# Fitting an antibody Fv to a PqqD family chaperone

The target is a PqqD family peptide modification chaperone from Desulfovibrionaceae: MGLFKRKPKPVMNREQALNMVVVRNETVRPETGAGGLVRLHYEVASRPWFGRLAERVGMWDGSPVQRTLELDELGSFVWNTIDDKQTVRALSERFVQRYRVQTREAEVAVTEFLRQLGRRGLIALL

The starting binder is an antibody Fv: VH: DVQLQESGPSLVKPSQTLSLTCSVTGDLNKVLEVSWIRKFPGNRLEYMGYVDLRGDTDYNPSLKSRISITRDTSKNQYYLDLNSVTTEDTATYYCANEELDYWGQGTLVTVSA VL: DIVLTQSPATLSVTPGNSVSLSCRASQSVDYLLHWYQQKSHESPRLLIKAMFLRHSGIPSRFSGSGSGTDFTLSINSVETEDFGMYFCQQDGYWPWTFGGGTKLEIK

Predicted starting complex, target first:
């Protein structure tokens, strides 16, 4: 599956993902909250309202849905390190430098965090 | 925080449609999409499928001809419909968020004549 | 479908001792292997995400390791609250699948 895509998902191996550049969605509104943790305010395009009855008619009518994601300490570090020019690998190396963990552990942690952001449309891999 | 809760009948007859509702309350930011999972007698877990906020779905191929997952975003409710059930569909049914880190309490559905 | 084979099916342990639970995938799922705990009459509880990442609120005595097809959940110094079922789950290849579980019980 594509690392940060939902569907349809081409298979992308981890090495390919590590070499991709992380770019933030310009419409995301970051805010520093309590304890220095980052909160990300964003919008999700809403498809038509569905209930069991409305689903049968297949109507599309939606407004943007406002969402907020509060990042933990590690997620806040990674988010603040994104500069729209670094690769996933480079971010993972910065994570190793900060937290002194094994390279593979950092790569998995950073990739998993970026996957969660990508699912929400907060970043893209280019 | 966020709560997911399953509701619906606990007894369904063979050949009928099993219909369940997942109600989501609290911090809706914790739920981007809703998954349905069931646990059979004997502790076997099966991922059934999901629906996202956009209404897109994917279903386990083992259920694809029988399953429908839908939602009503105005009510923060998500629905599971499983058609043409047999006694082999007897299970505890759970809804969960996309990361599978928030789960409902589960509801046992028995399929029996 | 990816088959996840957990072993042993039942593991008896005296509290205070350490244990390892095994999950083997029928093909590589890279790091996309997750661990859950489920106690009687409770919902599954996420322990480890993506092979290594301990979920928020999970005690440090739980840790994960592995490589592509062979995965291990380790519990150092088992506590009485740790007894119950443990499941692995993969989301590398659709459909997502669960292992058959390991029951951890008091010796």
């Amino acid at each position: 599956m594509g690392l940060f895509k939902r569907k349809p998902k081409p298979v992308m191996n981890r090495e390919q993902a590590l070499n991709m550049v992380v770019v933030r969605n310009e419409t995301v509104r970051p805010e520093t909250g309590a304890g220095g943790l980052v909160r990300l305010h964003y919008e999700v395009a809403s498809r038509p309202w569905f209930g069991r009855l409305a689903e049968r008619v297949g109507m599309w009518d939606g407004s943007p849905v406002q969402r907020t994601l509060e990042l933990d300490e590690l997620g806040s570090f990674v988010w603040n390190t994104i500069d729209d020019k670094q690769t996933v690998r480079a971010l993972s190396e910065r994570f190793v430098q900060r937290y002194r963990v094994q390279t593979r552990e950092a790569e998995v942690a950073v990739t998993e965090f970026l996957r969660q952001l990508g699912r929400r449309g907060l970043i893209a891999l280019l | 925080d966020v709560q997911l809760q399953e509701s619906g009948p606990s007894l369904v007859k063979p050949s009928q449609t099993l219909s369940l509702t997942c109600s989501v309350t609290g911090d809706l930011n914790k739920v981007l999409e809703v998954s349905w999972i069931r646990k059979f007698p004997g502790n076997r877990l099966e991922y059934m499928g999901y629906v996202d906020l956009r209404g897109d779905t994917d279903y386990n191929p083992s259920l694809k001809s029988r399953i429908s997952i839908t939602r009503d975003t105005s009510k923060n409710q998500y629905y599971l419909d499983l058609n043409s059930v047999t006694t082999e569909d007897t299970a505890t049914y759970y809804c969960a968020n996309e990361e599978l880190d928030y789960w409902g309490q589960g509801t046992l559905v028995t399929v029996s004549a | 479908d990816i088959v996840l084979t957990q072993s042993p099916a039942t593991l008896s342990v005296t509290p205070g001792n350490s244990v390892s639970l095994s999950c083997r995938a029928s093909q590589s799922v890279d790091y996309l292997l997750h661990w859950y705990q489920q106690k009687s009459h409770e919902s599954p509880r996420l322990l480890i995400k993506a092979m290594f990442l301990r979920h928020s609120g999970i005690p440090s005595r739980f840790s994960g390791s592995g490589s592509g097809t062979d995965f291990t959940l380790s519990i150092n110094s088992v506590e009485t609250e740790d007894f119950g079922m443990y499941f692995c789950q993969q989301d590398g290849y659709w459909p997502w699948t669960f292992g058959g579980g390991t029951k951890l019980e008091i010796k």

The site spans a helical stretch from Arg104 to Arg120, strands carrying Tyr42 and Arg67, the loop around Arg47, and an N-terminal segment including Arg6 and Arg14. Binder residues are labelled VH or VL and numbered sequentially along each chain; all others belong to the target. Every structure and every gain, loss or tie here is calculated, not measured.

## 1. What happens with VH R54S and VL M51W?

Prediction: The variant ranks far lower than the starting design.

In CDR-H2, VH Ser54 keeps the backbone hydrogen bond that arginine makes to Arg47. In CDR-L2, VL Trp51 rests against Arg104, which methionine only grazes, while VL Phe52 trades Arg104 for Glu105. These modest changes do not explain the drop, and neither replacement can be singled out.

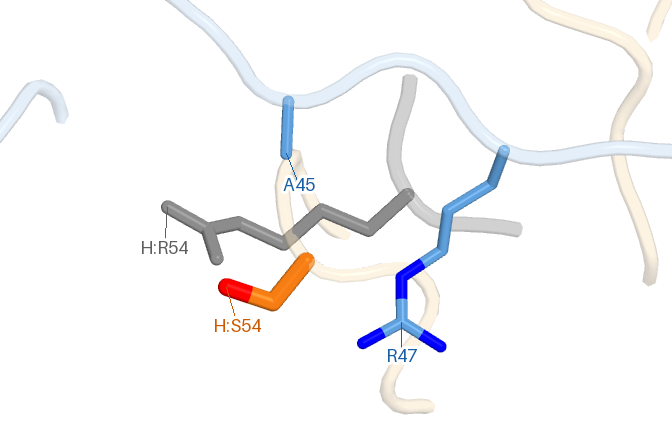
VH R54S near Ala45 and Arg47, with the old side chain gray, the new one orange and target residues blue. In every panel, a dashed line is a polar contact in that particular model; the text follows the consensus of the predictions, so the two can differ.

## 2. How does VH N29S fare in CDR-H1?

Prediction: It underperforms the starting design in silico.

VH Asn29 lies against Thr68 and hydrogen-bonds to its backbone. Serine instead makes a backbone hydrogen bond to Arg120, the pose shifts, and VH Leu28 loses its bond to Arg67. The longer amide probably helps anchor the loop along this strand.

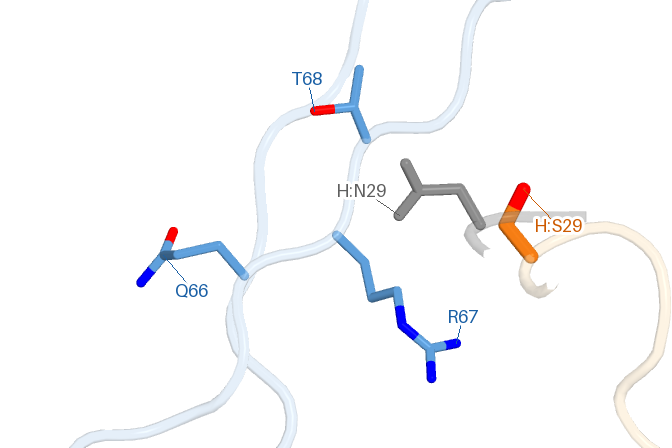
VH N29S with Gln66, Arg67 and Thr68.

## 3. What does VL D30P do in CDR-L1?

Prediction: This variant is predicted to bind much worse.

VL Asp30 forms a salt bridge with Arg14; with proline, no reliable complex emerges. Proline removes the charge and constrains the backbone, and either could matter.

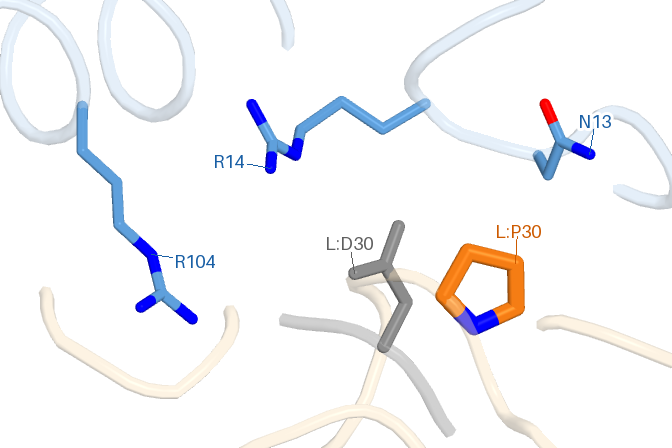
VL D30P with Asn13, Arg14 and Arg104.

## 4. What about VH L28Y with VL Y31Q?

Prediction: The pair ranks far lower.

VH Leu28 bonds to Arg67 through its backbone, while VL Tyr31 nestles against Arg14, Val108 and Thr111. The variant's placement is too uncertain to read new contacts. Losing the aromatic surface in CDR-L1 may hurt, as may adding bulk in CDR-H1.

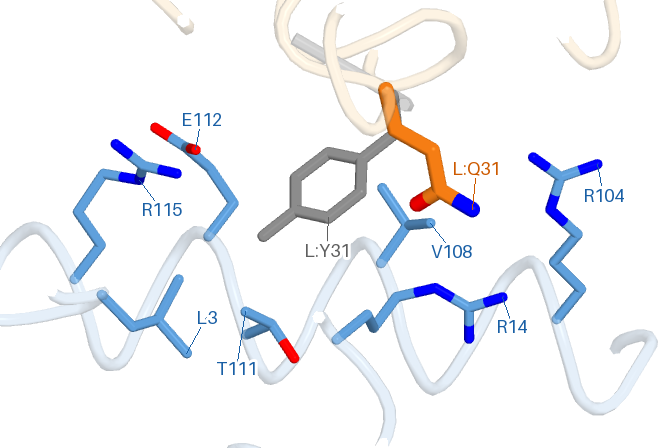
VL Y31Q, overlaid on the earlier pose, near Arg14, Val108 and Thr111.

## 5. Where do VH T57D and VH E98Y lead?

Prediction: Together they underperform in silico.

In CDR-H2, VH Thr57 has no consistent partner, and aspartate merely brushes Lys7. In CDR-H3, VH Tyr98 keeps glutamate's packing on Arg119 but gives up its salt bridge to Arg120, which VH Glu99 picks up. VH Leu28 also loses its bond to Arg67. The cost could come from either replacement.

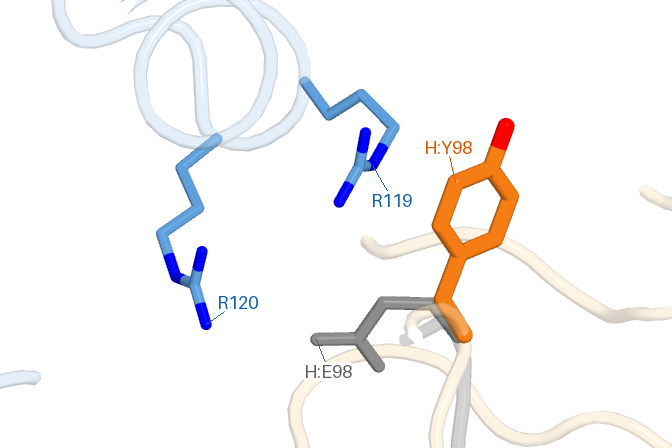
VH E98Y with Arg119 and Arg120.

## 6. What if VH E98Y is paired with VH R54I?

Prediction: This combination ranks lower, leaving the starting design as the running best.

VH Ile54 touches Trp60 in place of the backbone bond to Arg47, and the pose moves. VH Tyr98 again lacks the Arg120 salt bridge. Both variants carrying it fall behind, which suggests keeping glutamate, although E98Y is never tested alone.

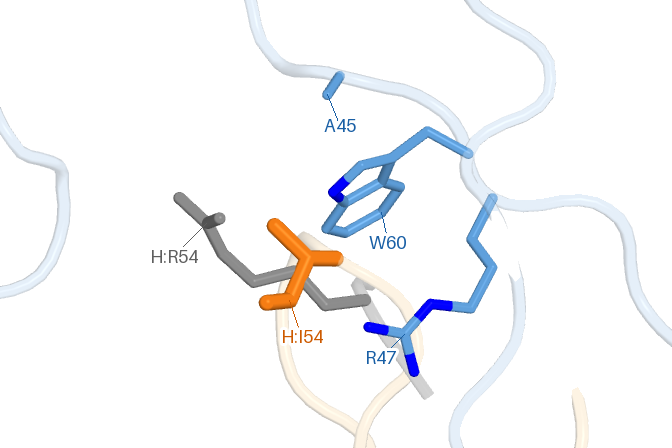
VH R54I with Ala45, Arg47 and Trp60.

## 7. How do VH L28W and VL A50Q perform?

Prediction: The variant is predicted to bind far worse.

Originally, VH Leu28 bonds to Arg67 and VL Ala50, in CDR-L2, sits against Glu112. Both replacements add bulk, and no dependable binding arrangement is found. Crowding is plausible at either spot.

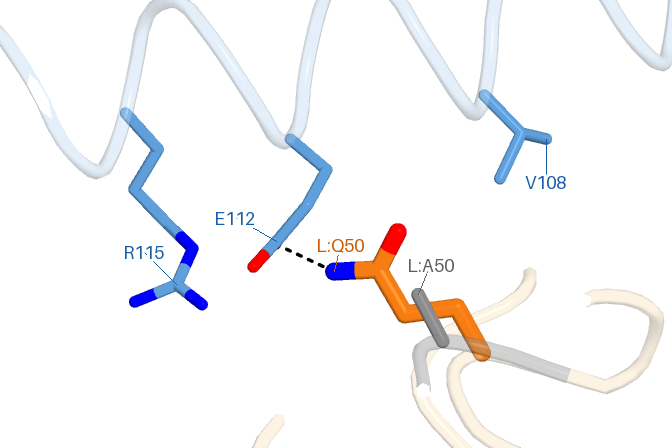
VL A50Q with Val108, Glu112 and Arg115.

## 8. What comes of VH E33W in CDR-H1?

Prediction: It outperforms the starting design in silico and becomes the running best.

VH Glu33 forms salt bridges with Arg6 and Arg119; tryptophan packs against both instead. VL Asp91 now pairs with Arg119 and VH Arg71 bonds to the Arg47 backbone, while VH framework contacts with Arg52 disappear. An indole suits arginine's flat, charged head, so the likely benefit is added packing while another acid takes over at Arg119.

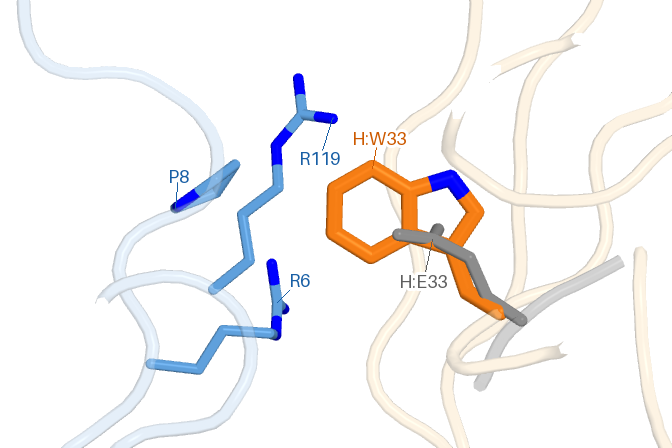
VH E33W with Arg6, Pro8 and Arg119.

## 9. What is the effect of VH E99R in CDR-H3?

Prediction: It ranks far lower than the running best.

VH Glu99 touches Gln116 and pairs with Arg119, but sits near the like-charged Glu112. Arginine might seem a match for Glu112, yet no convincing complex forms. Repulsion from Arg119 and Arg120 probably dominates.

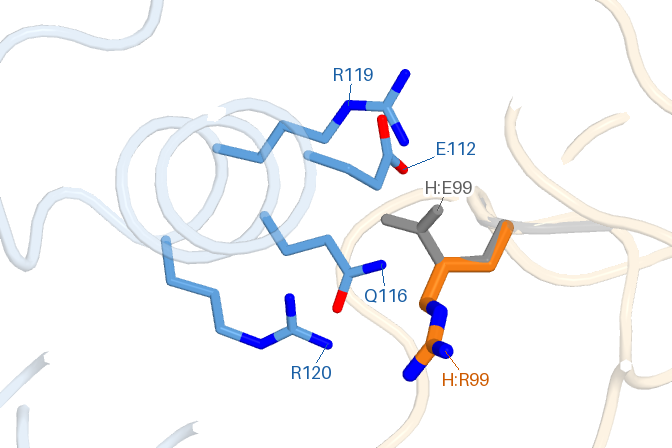
VH E99R, overlaid on the earlier pose, with Glu112, Gln116, Arg119 and Arg120.

## 10. And VH E99L?

Prediction: Leucine underperforms heavily in silico.

It keeps the contact with Gln116 but loses the salt bridge. The pose shifts, and VH Leu28 and VH Asn29 let go of Arg67. A hydrophobic side chain seems poorly suited to these polar, charged surroundings.

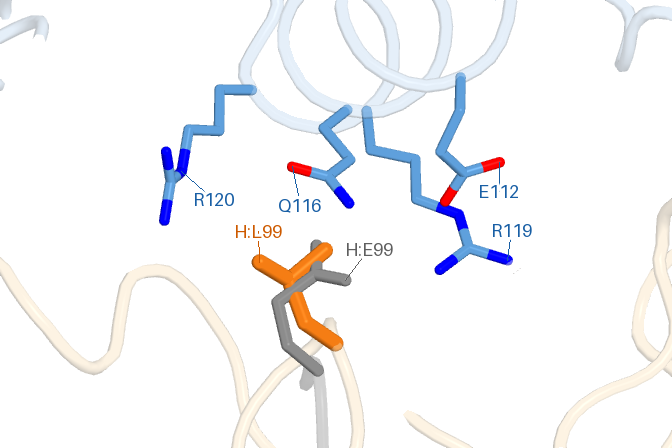
VH E99L with Glu112, Gln116, Arg119 and Arg120.

## 11. What does VH L32E change in CDR-H1?

Prediction: The variant is predicted to bind better, and joins E33W in the running best.

VH Leu32 lies against Arg119 and Arg120. Glutamate stays against Arg120, touches and hydrogen-bonds to Tyr42, and forms a salt bridge with Arg6, restoring the kind of partner that E33W removed. VH Asp58 also pairs with Lys9. The carboxylate likely satisfies polar groups that leucine cannot.

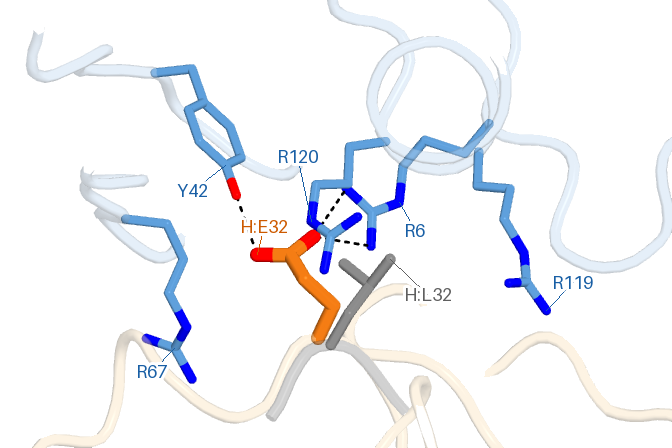
VH L32E with Arg6, Tyr42, Arg119 and Arg120.

## 12. How does VH E99Q compare?

Prediction: It ranks about level with the running best, so glutamate stays.

Glutamine retains the Gln116 contact, gives up salt bridges to Arg119 and Arg120, and removes the repulsion with Glu112. These effects may cancel. In this background, a neutral polar group appears sufficient.

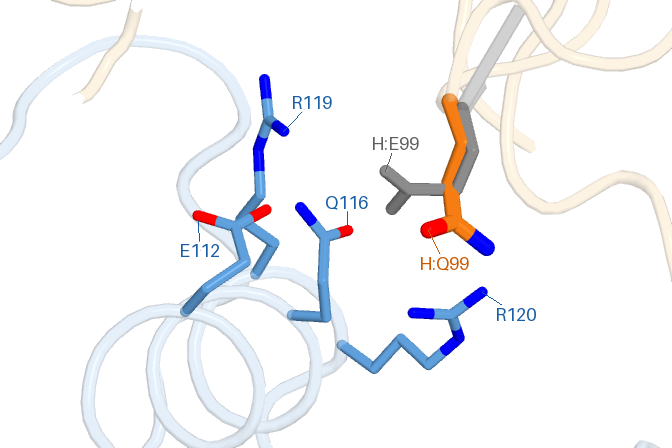
VH E99Q with Glu112, Gln116, Arg119 and Arg120.

## 13. What follows from VL D91E and VL G92F in CDR-L3?

Prediction: The pair ranks higher, and both replacements enter the running best.

VL Glu91 preserves aspartate's salt bridges to Arg115 and Arg119. VL Phe92 covers Pro10 and Asn13, where glycine only skims Pro10. VL Tyr31 gains a hydrogen bond to Glu112, and VH Glu99 one to Gln116, while VL Asp30 loses its Arg14 salt bridge. The new aromatic packing is a plausible contributor, but the replacements are not tested separately.

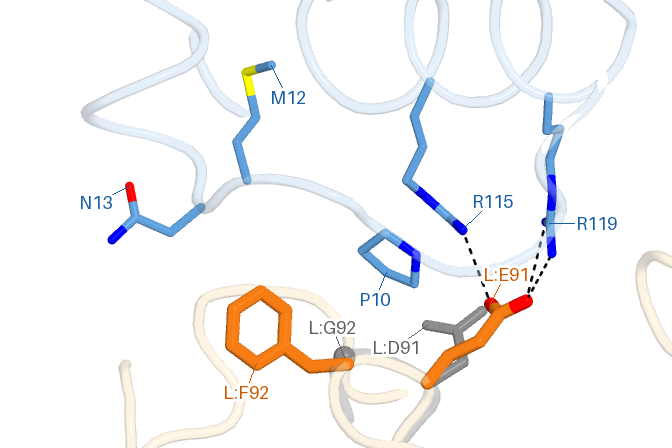
VL D91E and G92F with Pro10, Asn13, Arg115 and Arg119.

## 14. Where does VH E99D land?

Prediction: It performs about the same in silico and is not carried forward.

Aspartate keeps the salt bridges to Arg119 and Arg120. Being shorter, it loses both the hydrogen bond to Gln116 and the close approach to Glu112, apparently an even trade.

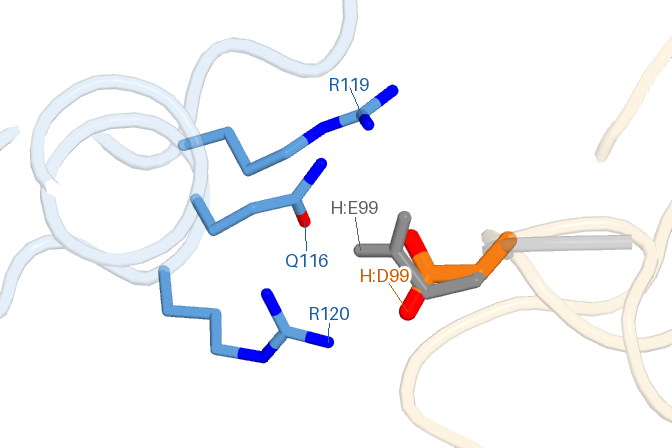
VH E99D with Gln116, Arg119 and Arg120.

## 15. What results from VH Y50R and VH G55K in CDR-H2?

Prediction: This variant is predicted to bind worse than the running best.

VH Arg50 largely gives up tyrosine's packing on Pro8, and VH Lys55, like glycine, hardly reaches Arg47. The pose shifts, separating VH Glu32 from Arg6 and VH Trp33 from Pro8. Extra positive charge facing a basic surface may be responsible, as may the lost ring.

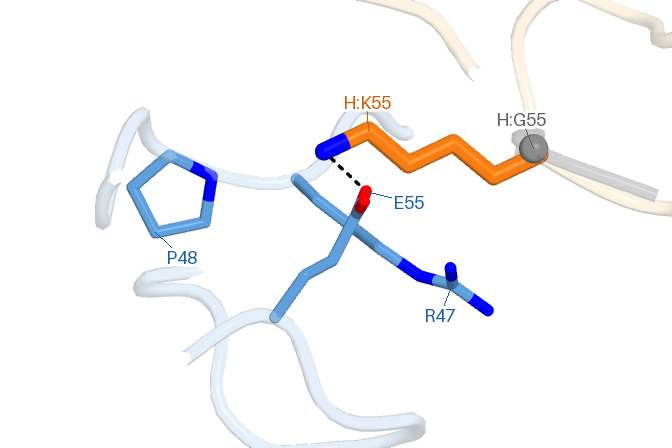
VH G55K with Arg47, Pro48 and Glu55.

## What this target wants

The overall best is variant 13, which carries VH L32E, VH E33W, VL D91E and VL G92F. It ranks far higher than the start, with a confidently modelled interface.

Its sequence is: VH: DVQLQESGPSLVKPSQTLSLTCSVTGDLNKVEWVSWIRKFPGNRLEYMGYVDLRGDTDYNPSLKSRISITRDTSKNQYYLDLNSVTTEDTATYYCANEELDYWGQGTLVTVSA VL: DIVLTQSPATLSVTPGNSVSLSCRASQSVDYLLHWYQQKSHESPRLLIKAMFLRHSGIPSRFSGSGSGTDFTLSINSVETEDFGMYFCQQEFYWPWTFGGGTKLEIK

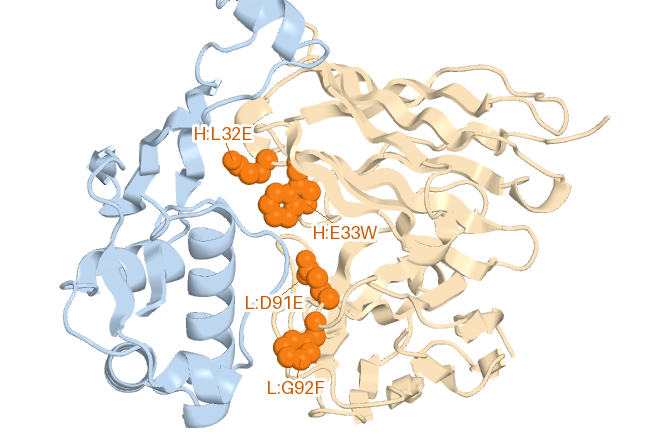
The final complex, with the target pale blue, the binder pale orange and the changed side chains as orange spheres.

The predictions favor a mix of acids and aromatic rings against this arginine-rich surface. The acids are VH Glu32 for Arg6 and Tyr42, VH Glu98 for Arg120, and VL Glu91 for Arg115 and Arg119. VH 99 needs a polar side chain without positive charge: glutamate, aspartate and glutamine all serve.

The rings supply packing, with VH Trp33 on Pro8 and Arg119, VH Tyr50 on Pro8, VL Phe92 on Pro10 and Asn13, and VL Tyr31 between Arg14 and the Val108 helix. VH Asn29 and the neighboring CDR-H1 backbone hold Arg67 and Thr68.

The predictions argue against arginine or leucine at VH 99, serine at VH 29 and proline at VL 30. Less certainly, since these come only in pairs, they discourage extra bulk at VH 28 or VL 50, replacing VH Arg54, and adding positive charge to CDR-H2.